A leucine on a loop, flanked by an aspartate and a serine, marks one end of this site on CdiI, a ribonuclease toxin immunity protein from Roseateles chitosanitabidus. The binder is a 66-residue minibinder.

Target sequence: MQIFPNVDSRVDEDWIVKEFFNYISEEDFVGCLSSIVNRDGCVLDEEYCLFPDLSPDGDFVGVKVGTFGNERIYSEAEFLVFLRAACGRYSEKHPEATVVISGLLSSMPWDASPGGLRSSCEF

Starting binder: NAEIERYAGKIANREHWYQKGIERRRRAGDDEENRRRIEKIRRELEEFLEKAMAKLRRMIEAALAQ

Predicted structure:
């Protein structure tokens, strides 16, 4: 069951980040989330989430997200909206992961977004 | 140097994710497409490691020059 249902790459400008989160929700959401909050990033075959901290040969600002040969760079603020939405939707479908997800989000070293207690952020 | 150690840890974590992608393809089956994807993932990992290790060496050299 996908956490962002009905993604249509023809009309949804944010389809890349939504498909990325759909993919990791089926593979290893919590493991990928851990790598994301620490700005390590993750790569799983054709899906990836990359941060400039580790980039050896390219400078970019924000978060680089890719799926099936398509790539988009999101601002950190934009990415965090989708990250929080993905965490909320995943926690709804997997209540047993709620505590660990909340812990990972509260431990993030790179964002002090306004209203840090906001449990979800719709697009 | 804490920066060097953090970067080395990030390299190791990225290698783990590449290996996880390979494992996923092995579980999907032993056909030509999966073998081709595994080979591609290995090349991507090798390219990443080559570049990332070169950057790590430069960081170490810079720290030793101080």
């Amino acid at each position: 069951m996908q956490i962002f249902p009905n993604v249509d790459s023809r009309v949804d400008e944010d389809w890349i980040v939504k498909e990325f989160f759909n993919y990791i929700s089926e593979e290893d959401f919590v493991g990928c989330l851990s790598s994301i909050v620490n700005r390590d990033g993750c790569v799983l075959d054709e899906e990836y989430c990359l941060f400039p901290d580790l980039s050896p040969d390219g400078d970019f600002v924000g978060v680089k997200v890719g799926t099936f040969g398509n790539e988009r760079i999101y601002s950190e603020a934009e990415f965090l909206v989708f990250l929080r939405a993905a965490c909320g939707r995943y926690s709804e479908k997997h209540p047993e992961a709620t505590v660990v997800i909340s812990g990972l989000l509260s431990s993030m070293p790179w964002d002090a977004s306004p209203g840090g207690l906001r449990s979800s952020c719709e697009f | 140097n804490a920066e060097i150690e953090r970067y080395a840890g990030k390299i190791a974590n990225r290698e783990h994710w590449y290996q996880k992608g390979i494992e996923r393809r092995r579980r999907a089956g032993d056909d030509e497409e999966n073998r081709r994807r595994i080979e591609k993932i290995r090349r991507e990992l090798e390219e990443f490691l080559e570049k990332a290790m070169a950057k790590l060496r430069r960081m170490i050299e810079a720290a030793l020059a101080q």

That leucine is the target's L54. Nearby, its G41 to L44 form a nonpolar stretch between D40 and the acidic pair D45 and E46. The binder's first helix lies along this stretch, and its second reaches both the acidic pair and the L54 loop.

All structures and outcomes here come from computation, and none from experiment. Each design mutates the parent, meaning the best binder so far.

## Design 1: positions 18 and 48

Y to V at position 18 with F to R at position 48 makes predicted binding much weaker. The parent's Y18 and F48 rest on the target's V43 and L54, respectively. The variant has no reliable pose, but shrinking one ring and replacing the other with a charge plausibly costs nonpolar contact.

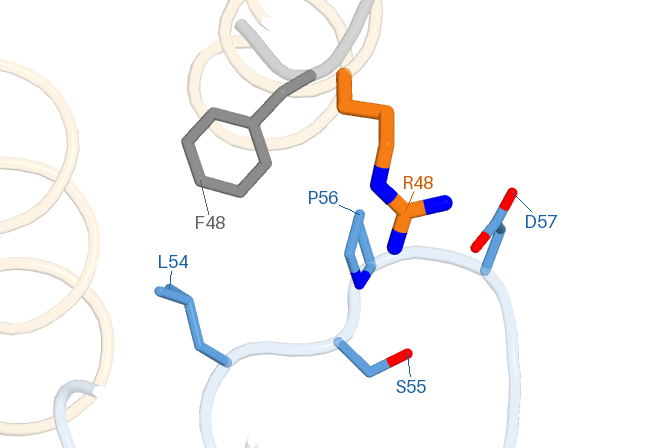
F to R at position 48, overlaid on the parent's pose near target L54 to D57, with the old side chain gray, the new orange and target residues blue. Only one of the repeated predictions is pictured each time, with dashes for its possible hydrogen bonds; the text goes by what most predictions agree on, which may be fewer bonds.

## Design 2: position 52

The effect of A to K at position 52 on modelled binding is detrimental. The alanine only grazes the target's P56. Lysine may be too long here, though the variant cannot be placed well enough to tell.

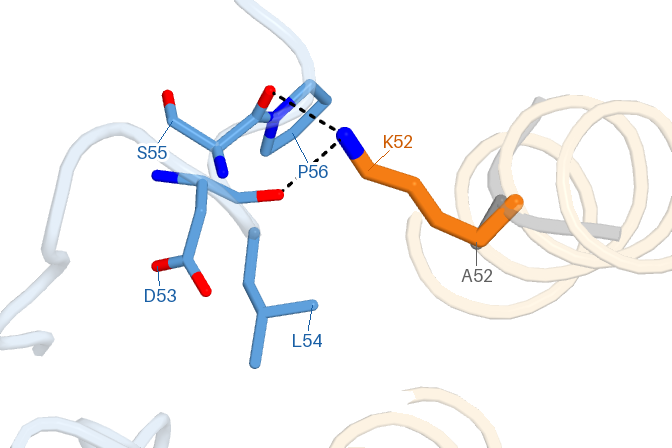
A to K at position 52, near target D53 to P56.

## Design 3: position 10

With K to I at position 10, the binder is predicted to hold about as tightly as the parent. Lysine pairs with the target's D40, hydrogen bonds to the N38 backbone and touches L54, whereas isoleucine makes only glancing contacts. The binder's R6 takes over both polar interactions, which may compensate. The parent stays.

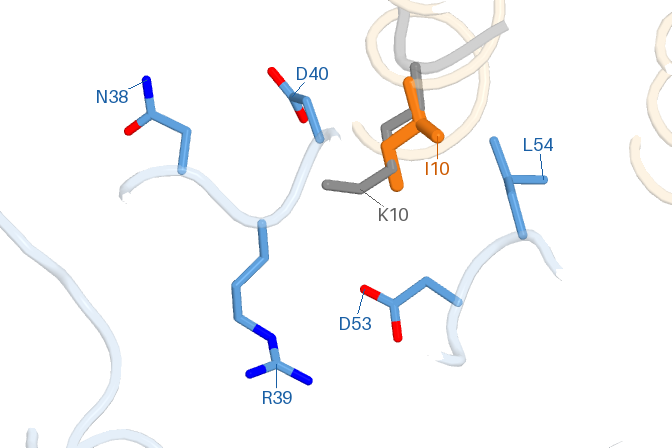
K to I at position 10, with target N38, D40 and L54.

## Design 4: position 24

The R to A variant at position 24 is predicted to bind less tightly than the parent. Arginine hydrogen bonds to the target's Y23 and forms salt bridges with E27 and D45. Alanine can do neither, a likely cause, although its pose is uncertain.

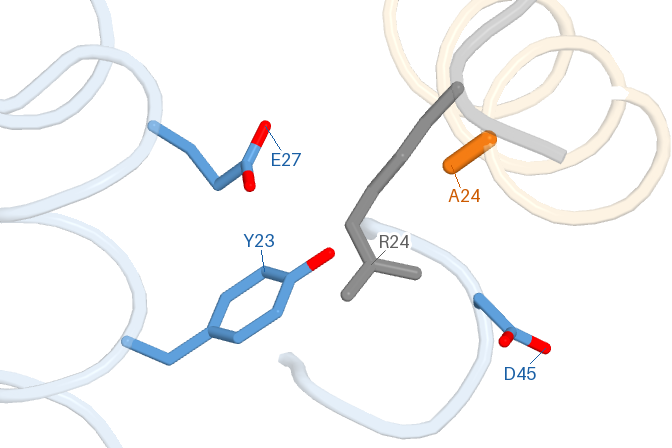
R to A at position 24, with target Y23, E27 and D45.

## Design 5: positions 41 and 51

I to L at position 41 with K to F at position 51 makes predicted binding much stronger. Phenylalanine gives up lysine's salt bridge to the target's D57 but covers L54, S55 and P56, while L41 has less contact with target D45 than isoleucine had. A ring against leucine and proline is an appealing explanation, but the mutations are not separated. Both carry forward.

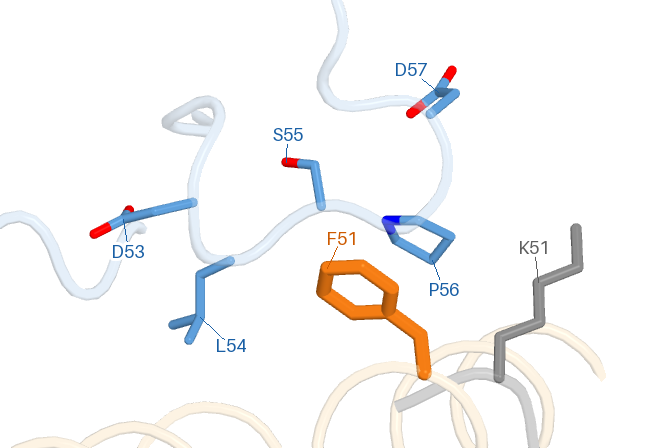
K to F at position 51, along target D53 to D57.

## Design 6: positions 18 and 41

The computed effect of Y to Q at position 18 with L to M at position 41 is strongly detrimental. Q18 still meets the target's V43, adding a hydrogen bond between backbones, and M41 lies against D45. The binder's R14 and R37 each lose a contact, but these changes hardly explain so large a drop.

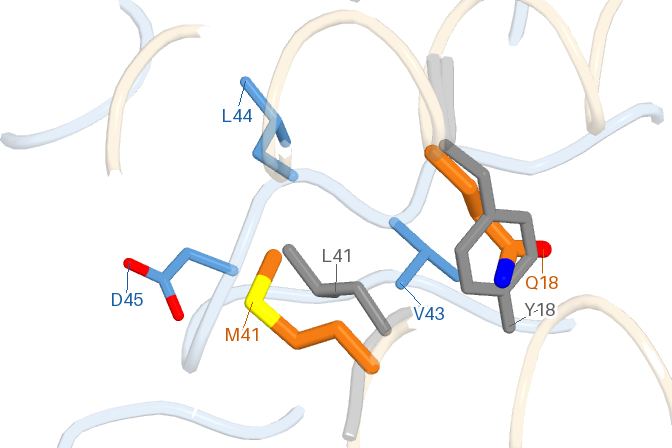
Y to Q at position 18 and L to M at position 41, with target V43 to D45.

## Design 7: positions 18 and 55

Y to H at position 18 with K to E at position 55 yields a looser predicted binder than the parent. Histidine keeps the contact with the target's V43, but glutamate loses lysine's hydrogen bond to the D53 backbone. The smaller ring, a negative charge near an acidic loop, or both could be responsible.

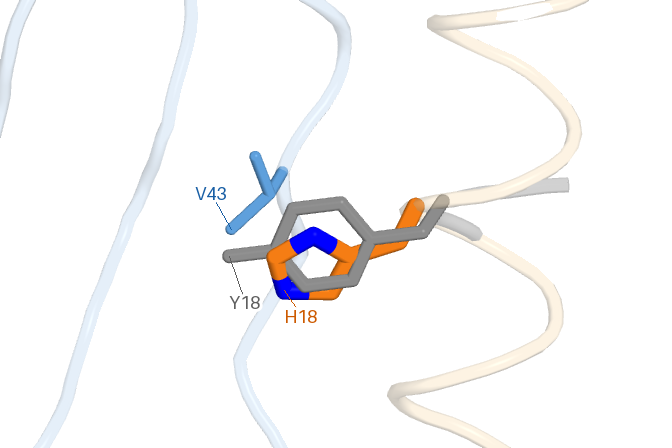
Y to H at position 18, beside target V43.

## Design 8: position 14

The R to L variant at position 14 binds more tightly than the parent in the model. Arginine hydrogen bonds to the backbone of the target's D40 and L54. Leucine gives up those bonds, keeps touching L54 and settles against G41, C42 and L50. This largely nonpolar patch seems to suit a hydrocarbon better than a charge. L14 carries forward.

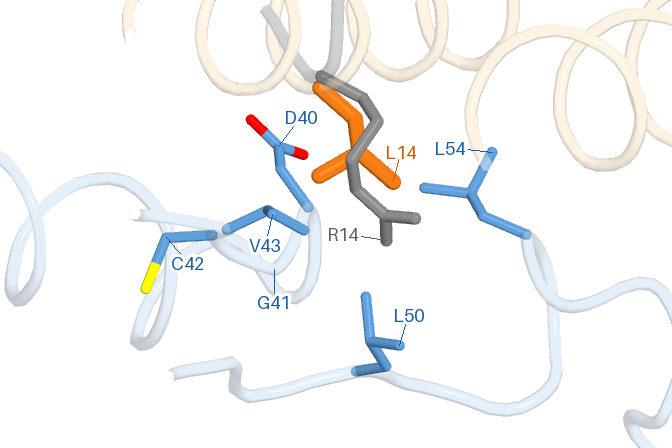
R to L at position 14, among target G41, C42, L50 and L54.

## Design 9: positions 25 and 41

R to W at position 25 with L to F at position 41 leaves predicted binding about the same. Tryptophan lies against the target's D45 where arginine formed a salt bridge, and F41 reaches V43 and L44. Added packing may offset the lost charge pair. Neither mutation is kept.

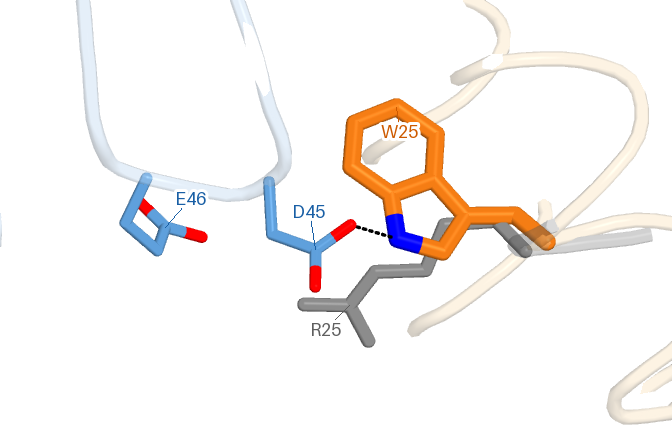
R to W at position 25, with target D45 and E46.

## Design 10: positions 51 and 52

The effect of F to A at position 51 with A to Y at position 52 on modelled binding is severely detrimental. The ring covering the target's L54 to P56 disappears, and another appears where alanine only brushed L54. Lost packing and crowding are both plausible, but no dependable pose emerges.

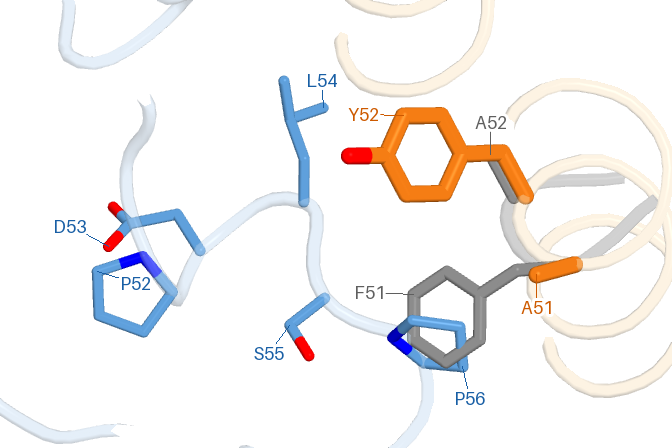
F to A at position 51 and A to Y at position 52, beside target P52 to P56.

## Design 11: positions 21 and 37

G to A at position 21 with R to H at position 37 gives a tighter predicted binder than the parent. Alanine, which also favors helices more than glycine does, firms up the contact with the target's L44. Histidine replaces a salt bridge to D45 with a hydrogen bond and packing, while keeping the contacts with the D45 backbone and E46. Either mutation could help, and both carry forward.

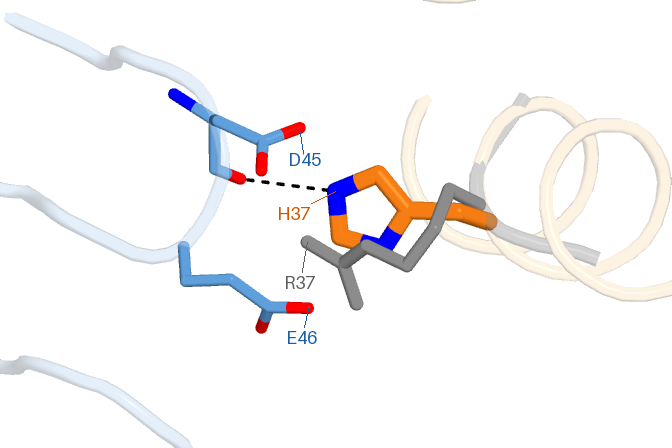
R to H at position 37, with target D45 and E46.

## Design 12: positions 10 and 25

The variant with K to P at position 10 and R to A at position 25 is expected to bind far less tightly than the parent. Salt bridges to the target's D40, D45 and E46 all vanish. Proline may also distort the first helix, where the binder's Y7 loses its contact with target L54.

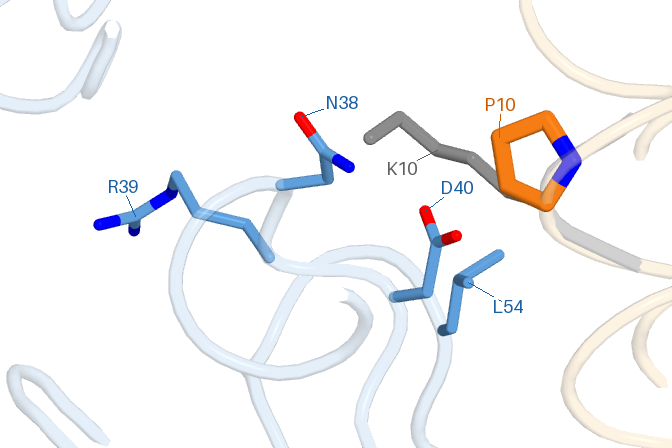
K to P at position 10, with target N38, D40 and L54.

## Design 13: positions 41 and 51

L to R at position 41 with F to L at position 51 makes predicted binding weaker. Arginine adds hydrogen bonds to the backbone of the target's L44 and D45, but L51 touches only P56, leaving L54 and S55. That reduced coverage may outweigh the new bonds.

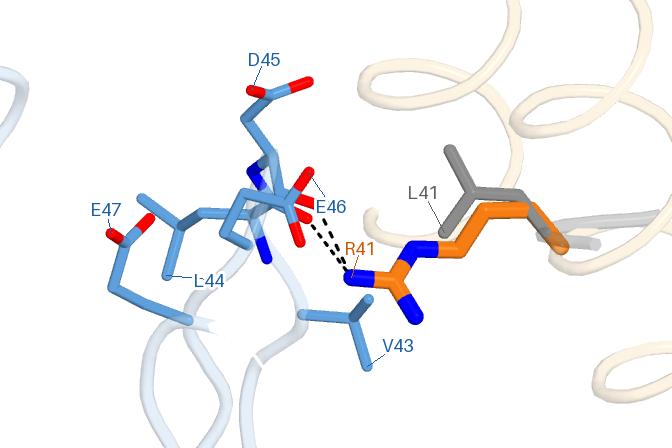
L to R at position 41, along target V43 to E47.

## Design 14: positions 14 and 51

The computed effect of L to R at position 14 with F to K at position 51 is strongly detrimental. Both restore starting residues. Their bonds to the target's D40 backbone and D57 return, but R14 leaves G41, C42 and L50, and K51 leaves L54 and S55. Nonpolar packing again appears more valuable here.

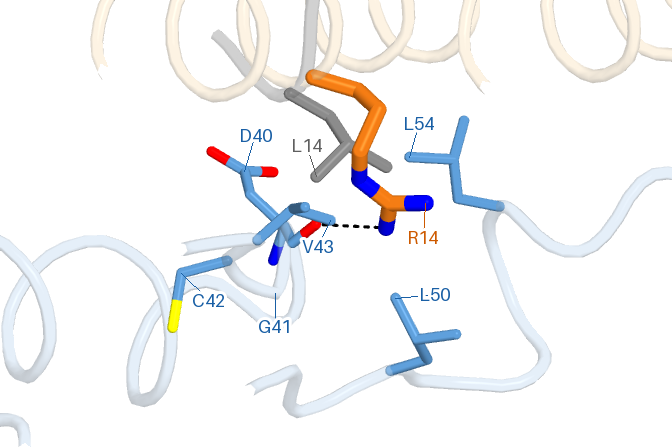
L to R at position 14, among target D40 to V43, L50 and L54.

## Design 15: positions 48 and 51

F to Y at position 48 with F to Q at position 51 produces a far looser predicted binder than the parent. Tyrosine shifts from the target's L54 to L50, and glutamine retains only P56. The binder's L14 also loses G41, C42 and L50, suggesting that these nonpolar contacts depend on one another.

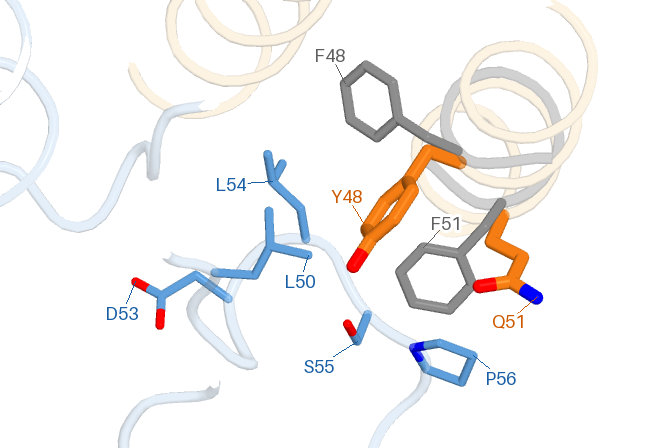
F to Y at position 48 and F to Q at position 51, with target L50, L54 and P56.

## Design 16: positions 21 and 25

The variant with A to S at position 21 and R to P at position 25 is modelled as binding less tightly than the parent. Serine trades packing on the target's L44 for backbone hydrogen bonds. Proline loses the salt bridges to D45 and E46 and may strain the helix. The binder's R24 and R26 now pair with target D45, apparently without making up the loss.

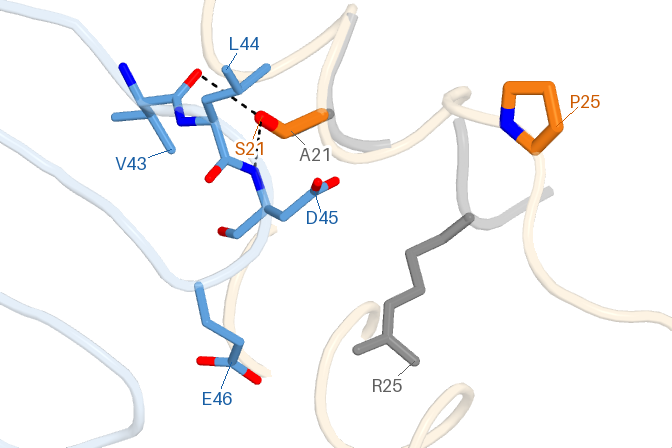
A to S at position 21 and R to P at position 25, along target V43 to E46.

## Design 17: positions 7 and 13

Y to K at position 7 with N to Q at position 13 makes predicted binding much weaker. Lysine pairs with the target's D53 but loses tyrosine's backbone hydrogen bond there and its packing on D53 and L54. Glutamine loses asparagine's hydrogen bonds to S35 and D40, perhaps because it is too long.

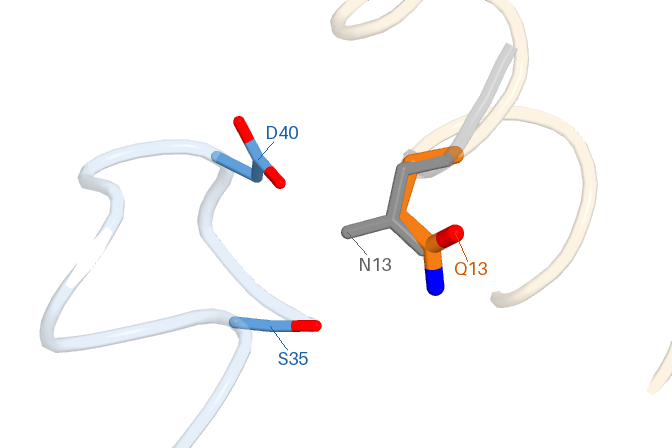
N to Q at position 13, with target S35 and D40.

## Design 18: positions 13 and 25

The effect of N to L at position 13 with R to L at position 25 on modelled binding is severely detrimental. L13 still touches the target's D40 but cannot hydrogen bond to it or to S35, and L25 only skims D45. Both leucines replace polar partners of acidic residues, which probably accounts for the decline.

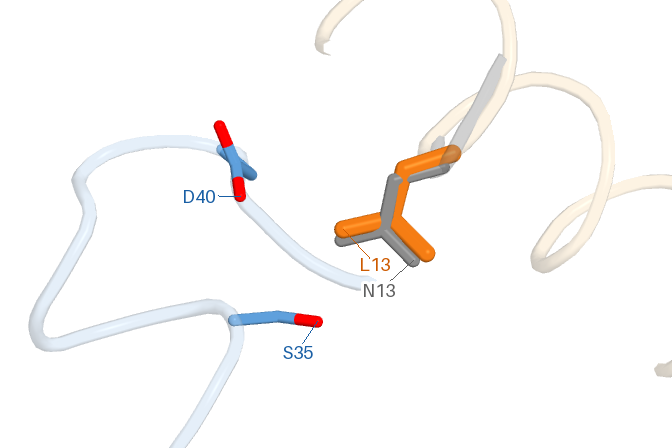
N to L at position 13, with target S35 and D40.

## Design 19: positions 10 and 25

K to L at position 10 with R to N at position 25 gives a far looser predicted binder than the parent. Leucine keeps touching the target's D40 and L54 but loses the salt bridge and the bond to the N38 backbone. Asparagine offers D45 a hydrogen bond in place of salt bridges to D45 and E46. Unlike in design 3, the binder's R6 does not step in, so losing both charges may be too much.

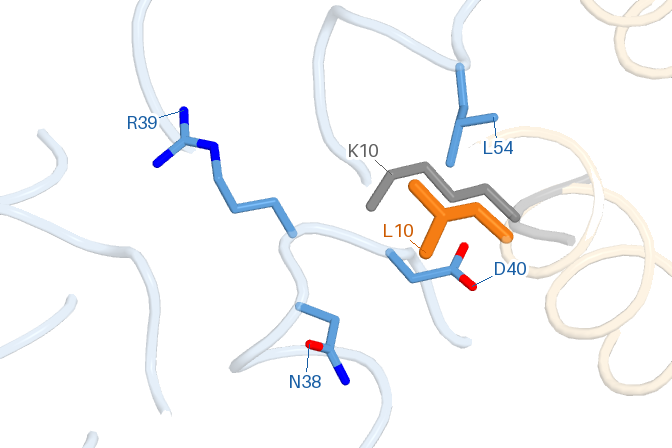
K to L at position 10, with target N38, D40 and L54.

## What the predictions favor

Design 11 is the best overall, with a confidently modelled interface and much stronger predicted binding than the start. It carries L14, A21, H37, L41 and F51.

Final binder: NAEIERYAGKIANLEHWYQKAIERRRRAGDDEENRRHIEKLRRELEEFLEFAMAKLRRMIEAALAQ

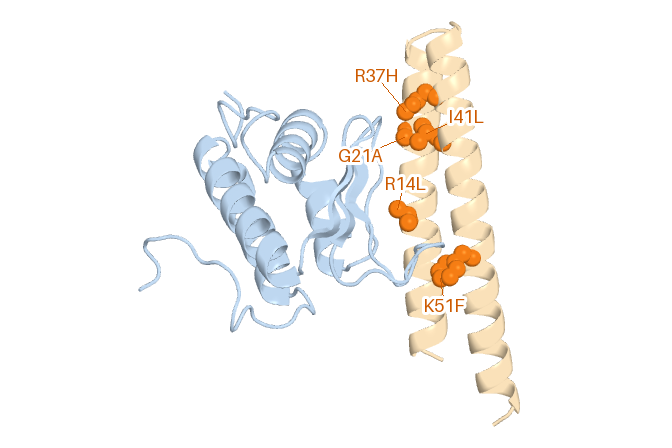
The final complex, with the target pale blue, the binder pale orange and side chains that differ from the start as orange spheres.

The predictions favor nonpolar packing around the target's L54 and G41 to L44. On the binder, that means leucine at 14, the only gain traced to a single mutation, aromatic rings at 7, 18, 48 and 51, and alanine at 21. The binder's W17, never mutated, spans target G31, C32 and C42 to L44 and hydrogen bonds to S35. Position 41 shows no clear preference.

Around this core, the predictions favor polar partners for the target's acids: binder N13 for S35 and D40, K10 for D40, R24 for E27, R25 and H37 for D45 and E46, and K55 for D53. The charges at 10 and 25 each seem dispensable when other contacts compensate.

They disfavor alanine at binder position 24, bulk at 52, an acid at 55, proline in the first helix, and trading the core's leucine or rings for smaller or more polar side chains. Most of these preferences come from paired mutations, so their individual weights remain uncertain.